A lone tryptophan sits on a helix rich in acidic residues, near strands bearing methionine, isoleucine and leucine. This is the site considered here on the target, a PH domain-containing protein from Romboutsia maritimum. The binder is an antibody Fv, numbered sequentially along each chain. Every structure and every change in binding below is computed, and none has been checked by measurement.

Target sequence: MRKNTIVLKYKNEHSSTFKKSEIMNFEELKDWVESILNGKHTIENMIIKFAGRPKMVLVDRSEIRQIEILETRQIDVLV

Starting design: VH: EVKLLESGGGLVKPGGSLKLSCTASGIKIKGSILSWVRQIPEKRLEWVASIDGLDNPSYPDSVAGRFTISRDNVRNILYLQMSSLRSEDTALYYCARLFFKIYWGQGTLVTVSS VL: DIVMTQAAFSNPVTLGTSASISCRSTKSVVYENRFTLLYWYLQKPGQSPQLLIYQGSNRVSGVPNRFSSSGSGTDFTLRISRVEAEDVGVYYCAQFLEDPITFGGGTKLEIK

Backbone model:
């Protein structure tokens, strides 16, 4: 299974979707969310940088309700 | 444990070239933002290059066109190719991961002198 | 680019007293009015920089609580209460809000 999409669902019912191809530091984001899921200590706020635009998103660990790690395939485009 | 180890520094004449290496262990560099930061002895830290997890480089104006950052994700090595070196490039050059779980190497000294 | 400015030297301090190190940015380093993307590093003589404070005021694990950071979006102060001999070195602020990441020029803490 290839883990290429991370969905963060927040306590305020909003969500963010981060695709590997769009994130400059996707491996760091993945490591951070895996630490959270495994109950390991990690930093409270994760900086996420997007490719192709001068944008940085900061996510506070305490605001996360649910984490999904998904595989996204090109096949979905052919429907 | 994570370790970043720089090498390739040395004495070079103005106009010359050097290639620095940073060998990483304990982490995979693929998909991470990695940076080179230099320090003039006892003075300021200056960012000089980054490569993002999609392998796009970025540079400040002070080194743009003269320095090239790259990496080998298989060997887990970050590089900095420096050319057209000037006396103001004399510094201790650090390899660093600056965002999540911040790590710095010990630095490799580059001296640009006649 | 966001310019980070520090004085090159602090006033010399007596061991056991407090020291303050200032950092000023040309632009607010506050993310969405919630989080300050300001970082403090200490470089002890002969060593690489080590992180003390991340994202405004958060101490790195193992950093004593006598280190604290406060400030507004452009003006920040690192305070060291009860200065010890091991605190000698150069203190750098840095901003991670925007590329390029930029560092202050460093402030050398001196003991009387």
């Amino acid at each position: 299974m290839r883990k290429n999409t991370i969905v963060l669902k927040y306590k305020n019912e909003h969500s963010s979707t981060f695709k590997k191809s769009e994130i400059m530091n996707f491996e760091e984001l993945k490591d951070w969310v895996e630490s959270i899921l495994n109950g390991k200590h990690t930093i409270e706020n994760m900086i996420i940088k997007f490719a192709g635009r001068p944008k940085m998103v900061l996510v506070d660990r305490s605001e996360i309700r649910q984490i999904e790690i998904l595989e996204t395939r090109q096949i979905d485009v052919l429907v | 444990e994570v370790k970043l180890l720089e090498s390739g520094g040395g004495l070079v004449k103005p106009g010359g070239s050097l290639k620095l290496s940073c060998t990483a262990s304990g982490i995979k560099i693929k998909g991470s933002i990695l940076s080179w930061v230099r320090q003039i002895p006892e003075k300021r830290l200056e960012w000089v290059a980054s490569i993002d997890g999609l392998d796009n480089p970025s540079y400040p104006d002070s080194v743009a066109g003269r320095f090239t950052i790259s990496r080998d994700n298989v060997r887990n090595i970050l590089y900095l190719q420096m050319s057209s070196l000037r006396s103001e490039d004399t510094a201790l050059y650090y390899c660093a991961r600056l965002f999540f779980k911040i790590y710095w190497g010990q630095g490799t000294l580059v001296t640009v002198s006649s | 680019d966001i310019v980070m400015t520090q004085a090159a030297f602090s006033n010399p301090v007596t061991l056991g007293t407090s020291a303050s190190i200032s950092c000023r940015s040309t632009k607010s380093v506050v993310y969405e009015n919630r989080f300050t993307l300001l970082y403090w590093y200490l470089q002890k003589p002969g060593q690489s920089p080590q992180l003390l404070i991340y994202q405004g005021s958060n101490r790195v694990s193992g950093v004593p609580n006598r280190f604290s950071s406060s400030g507004s979006g452009t003006d920040f102060t690192l305070r060291i209460s009860r200065v010890e001999a091991e605190d000698v070195g150069v203190y750098y602020c840095a901003q991670f809000l925007e590329d390029p990441i930029t560092f202050g020029g460093g402030t050398k803490l001196e003991i009387k």

## Mutant 1

Can you tell whether heavy P57I and heavy K101R together compromise binding?

Result: They don't; they strengthen predicted binding, and this mutant becomes the current lead. The starting design cannot be placed reliably on the target, but now heavy Arg101, in CDR-H3, lies against target Trp32, hydrogen-bonds to Ser35 and forms a salt bridge with Glu44. Heavy Ile57, in CDR-H2, makes no lasting contact. Arginine plausibly suits this aromatic and acidic patch, although neither edit is tested alone.

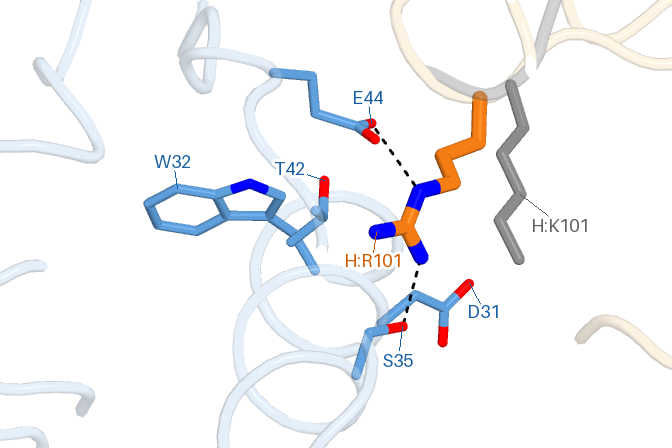
Heavy K101R near target Trp32, Ser35 and Glu44, with the old side chain gray, the new one orange and target residues blue. The close-ups each come from a single predicted structure, whose polar contacts are dashed; some don't hold up in repeat predictions, and the text doesn't count them.

## Mutant 2

Is binding gained or reduced with heavy N56Q plus light Y39K?

Result: Greatly reduced, by prediction. In the current lead, heavy Asn56 (CDR-H2) grazes target Met24 and light Tyr39 (CDR-L1) grazes target Ile47. The mutant has no reliable placement. A charge beside hydrophobic Ile47 may be costly, but either edit could be responsible.

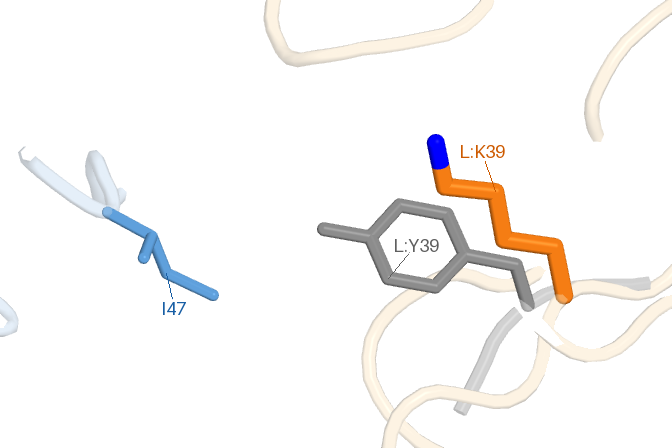
Light Y39K beside target Ile47.

## Mutant 3

Does light L37Y make the antibody less effective at binding?

Result: Yes, far less effective in the model. Light Leu37, in CDR-L1, rests against target Ile47, and with tyrosine there no convincing complex emerges. The larger, more polar side chain probably fits this hydrophobic spot poorly.

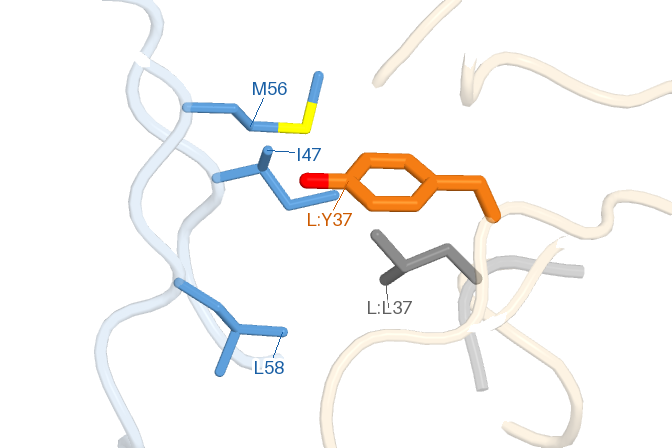
Light L37Y laid onto the earlier pose, near target Ile47, Met56 and Leu58.

## Mutant 4

Would you say heavy G31R compromises binding?

Result: Yes, predicted binding is severely compromised. Heavy Gly31, in CDR-H1, hydrogen-bonds through its backbone to the backbone of target Phe26 and Glu27. The arginine mutant finds no dependable pose, suggesting that so close an approach to the helix leaves no room for a long side chain.

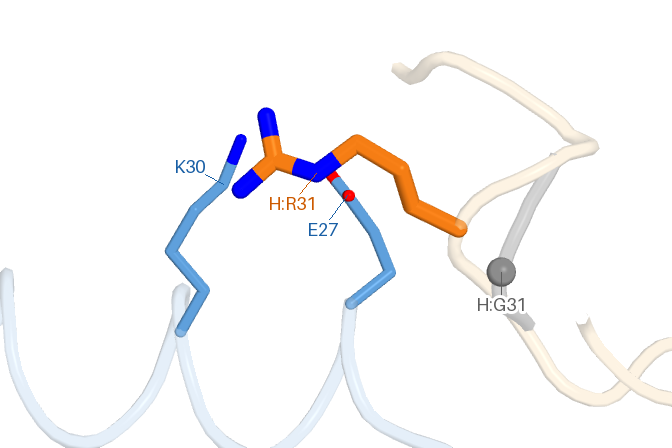
Heavy G31R laid onto the earlier pose, near target Glu27 and Lys30.

## Mutant 5

Is binding gained or reduced with heavy K30D?

Result: Gained, by a large predicted margin, and the edit is carried forward. Heavy Lys30, in CDR-H1, only brushes target Glu27; aspartate brushes both Glu27 and target Lys20. Elsewhere, heavy Phe99 loses contact with target Asn25. A negative charge near Lys20 may help, though such faint contacts hardly explain the size of the gain.

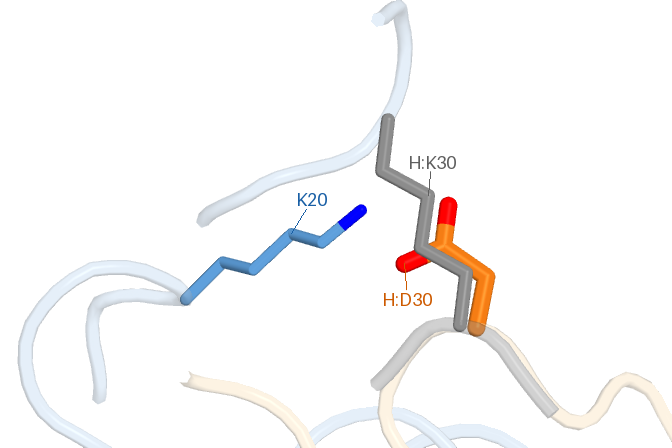
Heavy K30D beside target Lys20.

## Mutant 6

Does heavy L54F render the binder less effective?

Result: Yes, it is predicted to be less effective. Heavy Leu54, in CDR-H2, nestles against the target loop from Ser21 to Met24 and against Ala51. Phenylalanine reaches the same residues, so the contacts do not explain the loss. A flat ring may match this surface less well than a branched chain.

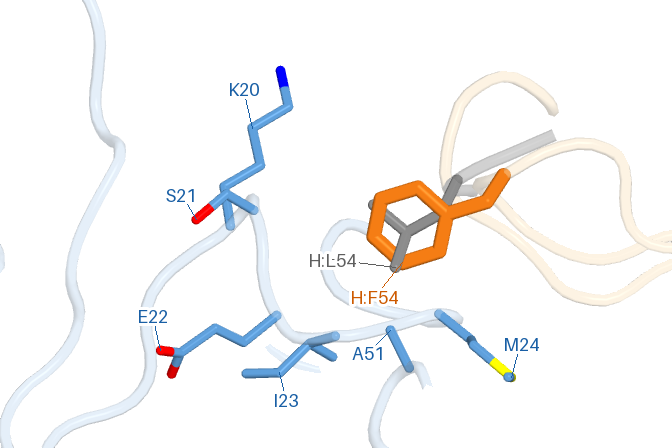
Heavy L54F with target Lys20 through Met24 and Ala51.

## Mutant 7

Can you tell whether heavy S32I compromises binding?

Result: Yes, computed binding falls sharply. Heavy Ser32, in CDR-H1, skims target Met24, Glu27 and Glu28, whereas isoleucine presses on Glu28. CDR-H3 gains contacts, including salt bridges, but heavy Lys28 leaves target Glu27 and heavy Gly31 loses its backbone bond to target Phe26. The added bulk seems to pry CDR-H1 from the helix.

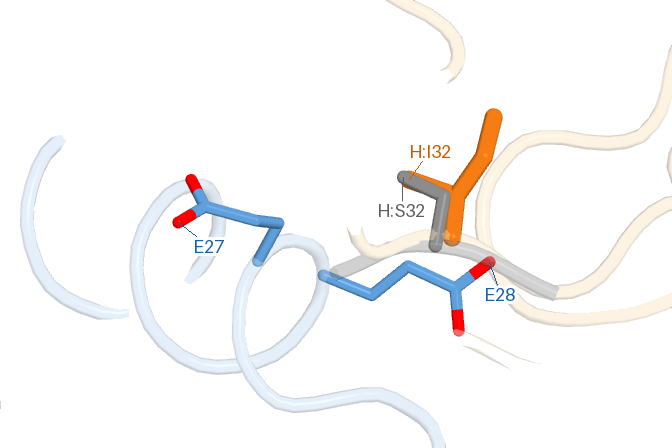
Heavy S32I beside target Glu27 and Glu28.

## Mutant 8

Is binding gained or reduced with heavy R97P plus light Y31T?

Result: Much reduced, as modelled. Heavy Arg97, in CDR-H3, lies against target Glu28 and forms a salt bridge with Asp31. Light Tyr31, in CDR-L1, rests on target Met56 and hydrogen-bonds to its backbone. Neither replacement holds a steady contact, and light Phe35 also leaves target Ile47 and Met56. Both chains lose their footing, so the blame cannot be divided.

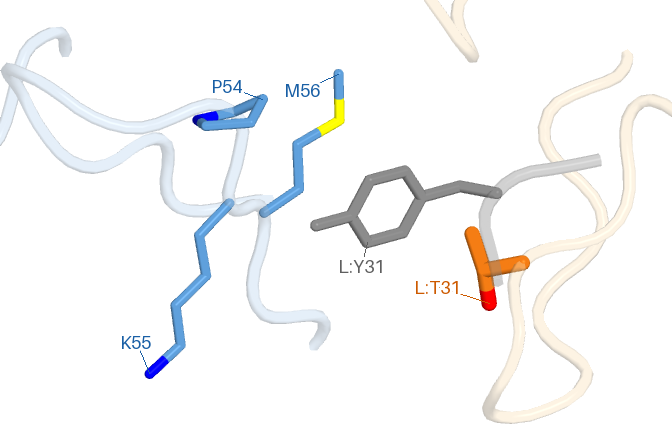
Light Y31T near target Pro54, Lys55 and Met56.

## Mutant 9

Do heavy L54D and heavy F99H together make the binder less effective?

Result: Yes, much less effective by prediction. In the current lead, heavy Leu54 covers the target loop around Ile23, while heavy Phe99, in CDR-H3, meets target Ile47, Lys49 and Met56. The mutant cannot be positioned with confidence. Both edits put polar groups on partly hydrophobic surfaces, and target Glu22 may repel the aspartate, but their effects are not separated.

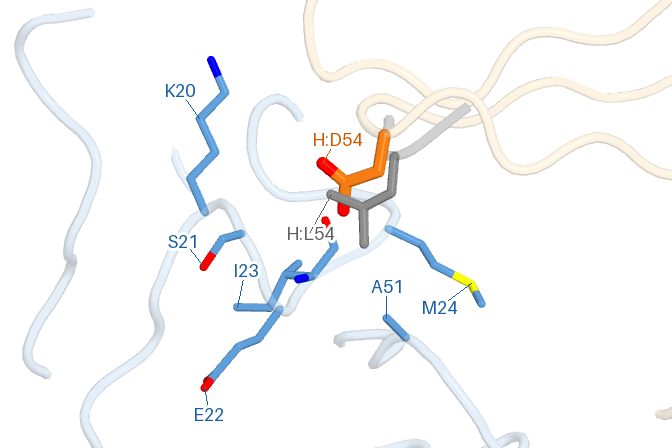
Heavy L54D laid onto the earlier pose, with target Lys20 through Met24 and Ala51.

## Mutant 10

Would you say heavy S32G compromises binding?

Result: Yes, predicted binding is compromised. Glycine keeps serine's faint contacts with target Glu27 and Glu28 but not Met24. Heavy Lys28 loses target Glu27, and light Phe35 loses target Ile47 and Met56. New contacts, heavy Arg101 with target Asp31 and light Tyr31 with target Leu58, apparently do not compensate. With isoleucine also worse, serine may balance small size against loop stiffness.

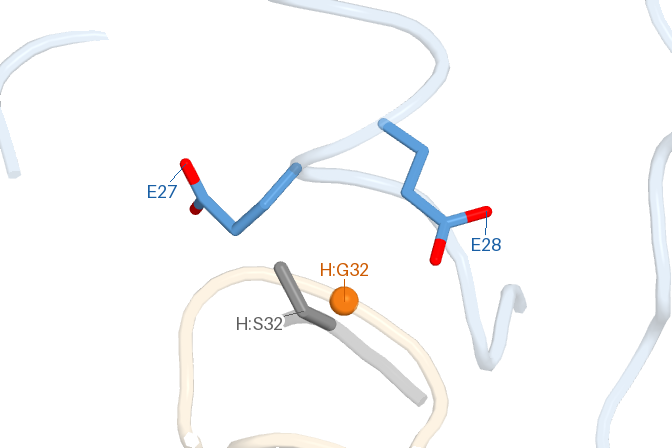
Heavy S32G beside target Glu27 and Glu28.

## Mutant 11

Is binding gained or reduced with light Y31H?

Result: Reduced, in the model. Histidine keeps the hydrogen bond to the backbone of target Met56 but loses tyrosine's packing there. Light Phe35 shifts from target Ile47 and Met56 to Asn45 and Asp60, and light Gln55 leaves Ile47. The lost hydrophobic contact probably outweighs a new salt bridge between light Asp99 and target Lys49.

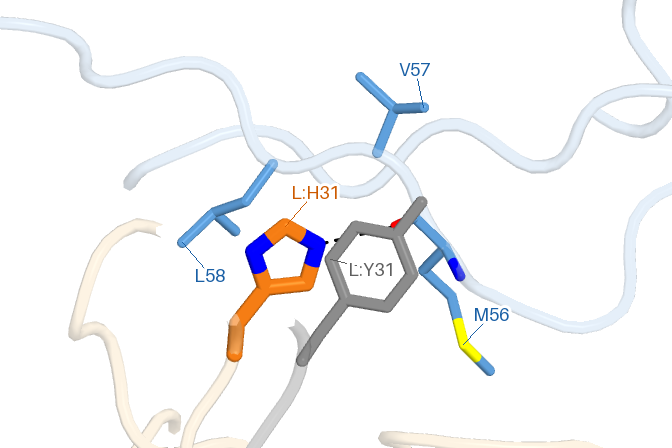
Light Y31H near target Met56, Val57 and Leu58, with the old binder laid onto the new pose.

## Mutant 12

Does heavy I102S render the binder less effective?

Result: No, it is predicted to be more effective, and becomes the current lead. Neither residue at this CDR-H3 position touches the target steadily. However, heavy Phe100 gains contact with target Ile43 and light Gln55 hydrogen-bonds to target Asn45, while heavy Phe99 leaves target Lys49. The benefit is presumably indirect, perhaps through how the loop settles.

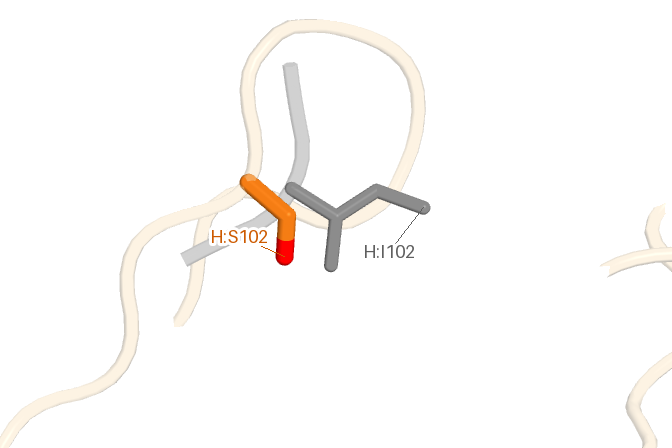
Heavy I102S, with no target residue close enough to draw.

## Mutant 13

Can you tell whether heavy R101F compromises binding?

Result: No, predicted binding is about the same, and the current lead keeps its arginine. By now heavy Arg101 leans on target Ile43; phenylalanine instead lies against target Asp31, Trp32 and Thr42. One set of packing contacts seems to substitute for another, suggesting that charge is dispensable here.

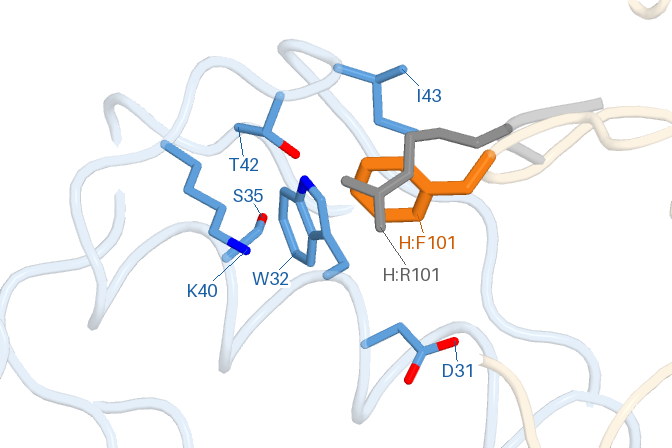
Heavy R101F near target Asp31, Trp32, Thr42 and Ile43.

## Mutant 14

Is binding gained or reduced with light Y54N?

Result: Gained, by prediction, and the edit is kept. Light Tyr54, a framework residue, touches target Ile43 and hydrogen-bonds to the backbone of Glu44; asparagine makes no lasting contact. Heavy Phe100 loses target Ile43 and light Gln55 loses its bond to target Asn45, but heavy Arg101 regains its salt bridge with target Glu44. Removing the ring may make room for that pairing.

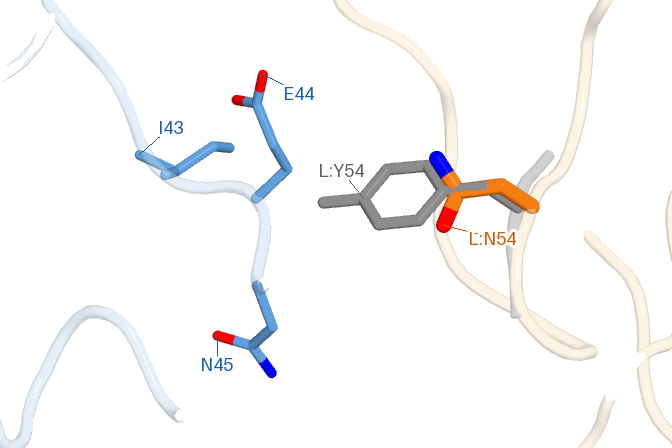
Light Y54N near target Ile43, Glu44 and Asn45.

## Mutant 15

Does light Y31F make the binder less effective?

Result: Yes, less effective as computed. Light Tyr31 rests on target Met56, now without its earlier hydrogen bond, and phenylalanine does the same. The hydroxyl appears to matter, but the contacts do not show why.

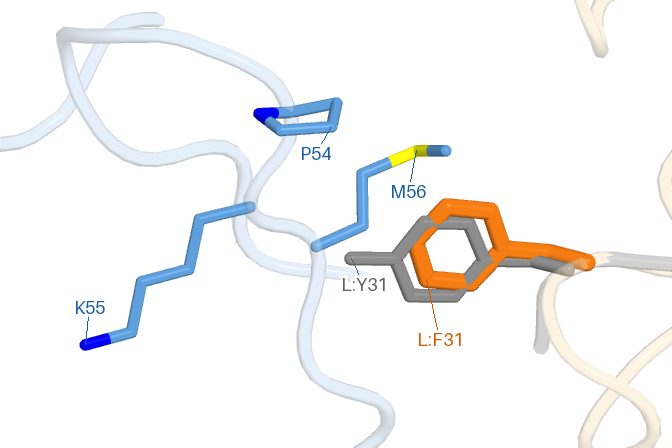
Light Y31F near target Pro54, Lys55 and Met56.

## What the target wants

The best design is mutant 14, predicted to bind far better than the start. It carries heavy K30D, P57I, K101R and I102S, and light Y54N.

Final design: VH: EVKLLESGGGLVKPGGSLKLSCTASGIKIDGSILSWVRQIPEKRLEWVASIDGLDNISYPDSVAGRFTISRDNVRNILYLQMSSLRSEDTALYYCARLFFRSYWGQGTLVTVSS VL: DIVMTQAAFSNPVTLGTSASISCRSTKSVVYENRFTLLYWYLQKPGQSPQLLINQGSNRVSGVPNRFSSSGSGTDFTLRISRVEAEDVGVYYCAQFLEDPITFGGGTKLEIK

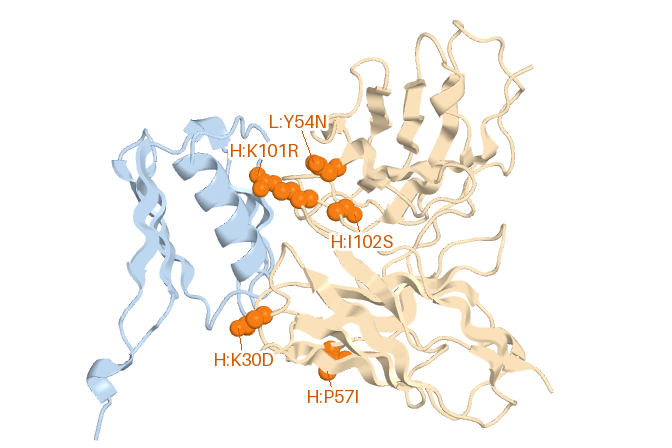
The final complex, with the target pale blue, the binder pale orange and side chains that differ from the start as orange spheres.

At the start of the target helix, the predictions favor a close backbone approach, with glycine at heavy 31 and serine at heavy 32. They also favor complementary charges: in the final design, heavy Asp30 pairs with target Lys20, heavy Arg97 with target Asp31, and heavy Arg101 with target Glu44, although phenylalanine serves about equally at heavy 101 in an earlier lead.

Hydrophobic contacts carry much of the rest. Heavy Leu54 fits the target loop from Ser21 to Met24, and heavy Phe100 meets target Trp32 and Met46. Light Tyr31, Phe35 and Leu37 gather around target Met56, with tyrosine preferred at light 31 over histidine or phenylalanine. Smaller polar residues are favored at heavy 102 and light 54, even without steady contacts of their own.

The predictions argue against extra bulk at heavy 31, 32 and 54 or light 37, against glycine at heavy 32, and, less certainly because the edits come in pairs, against polar or charged replacements at the hydrophobic contacts.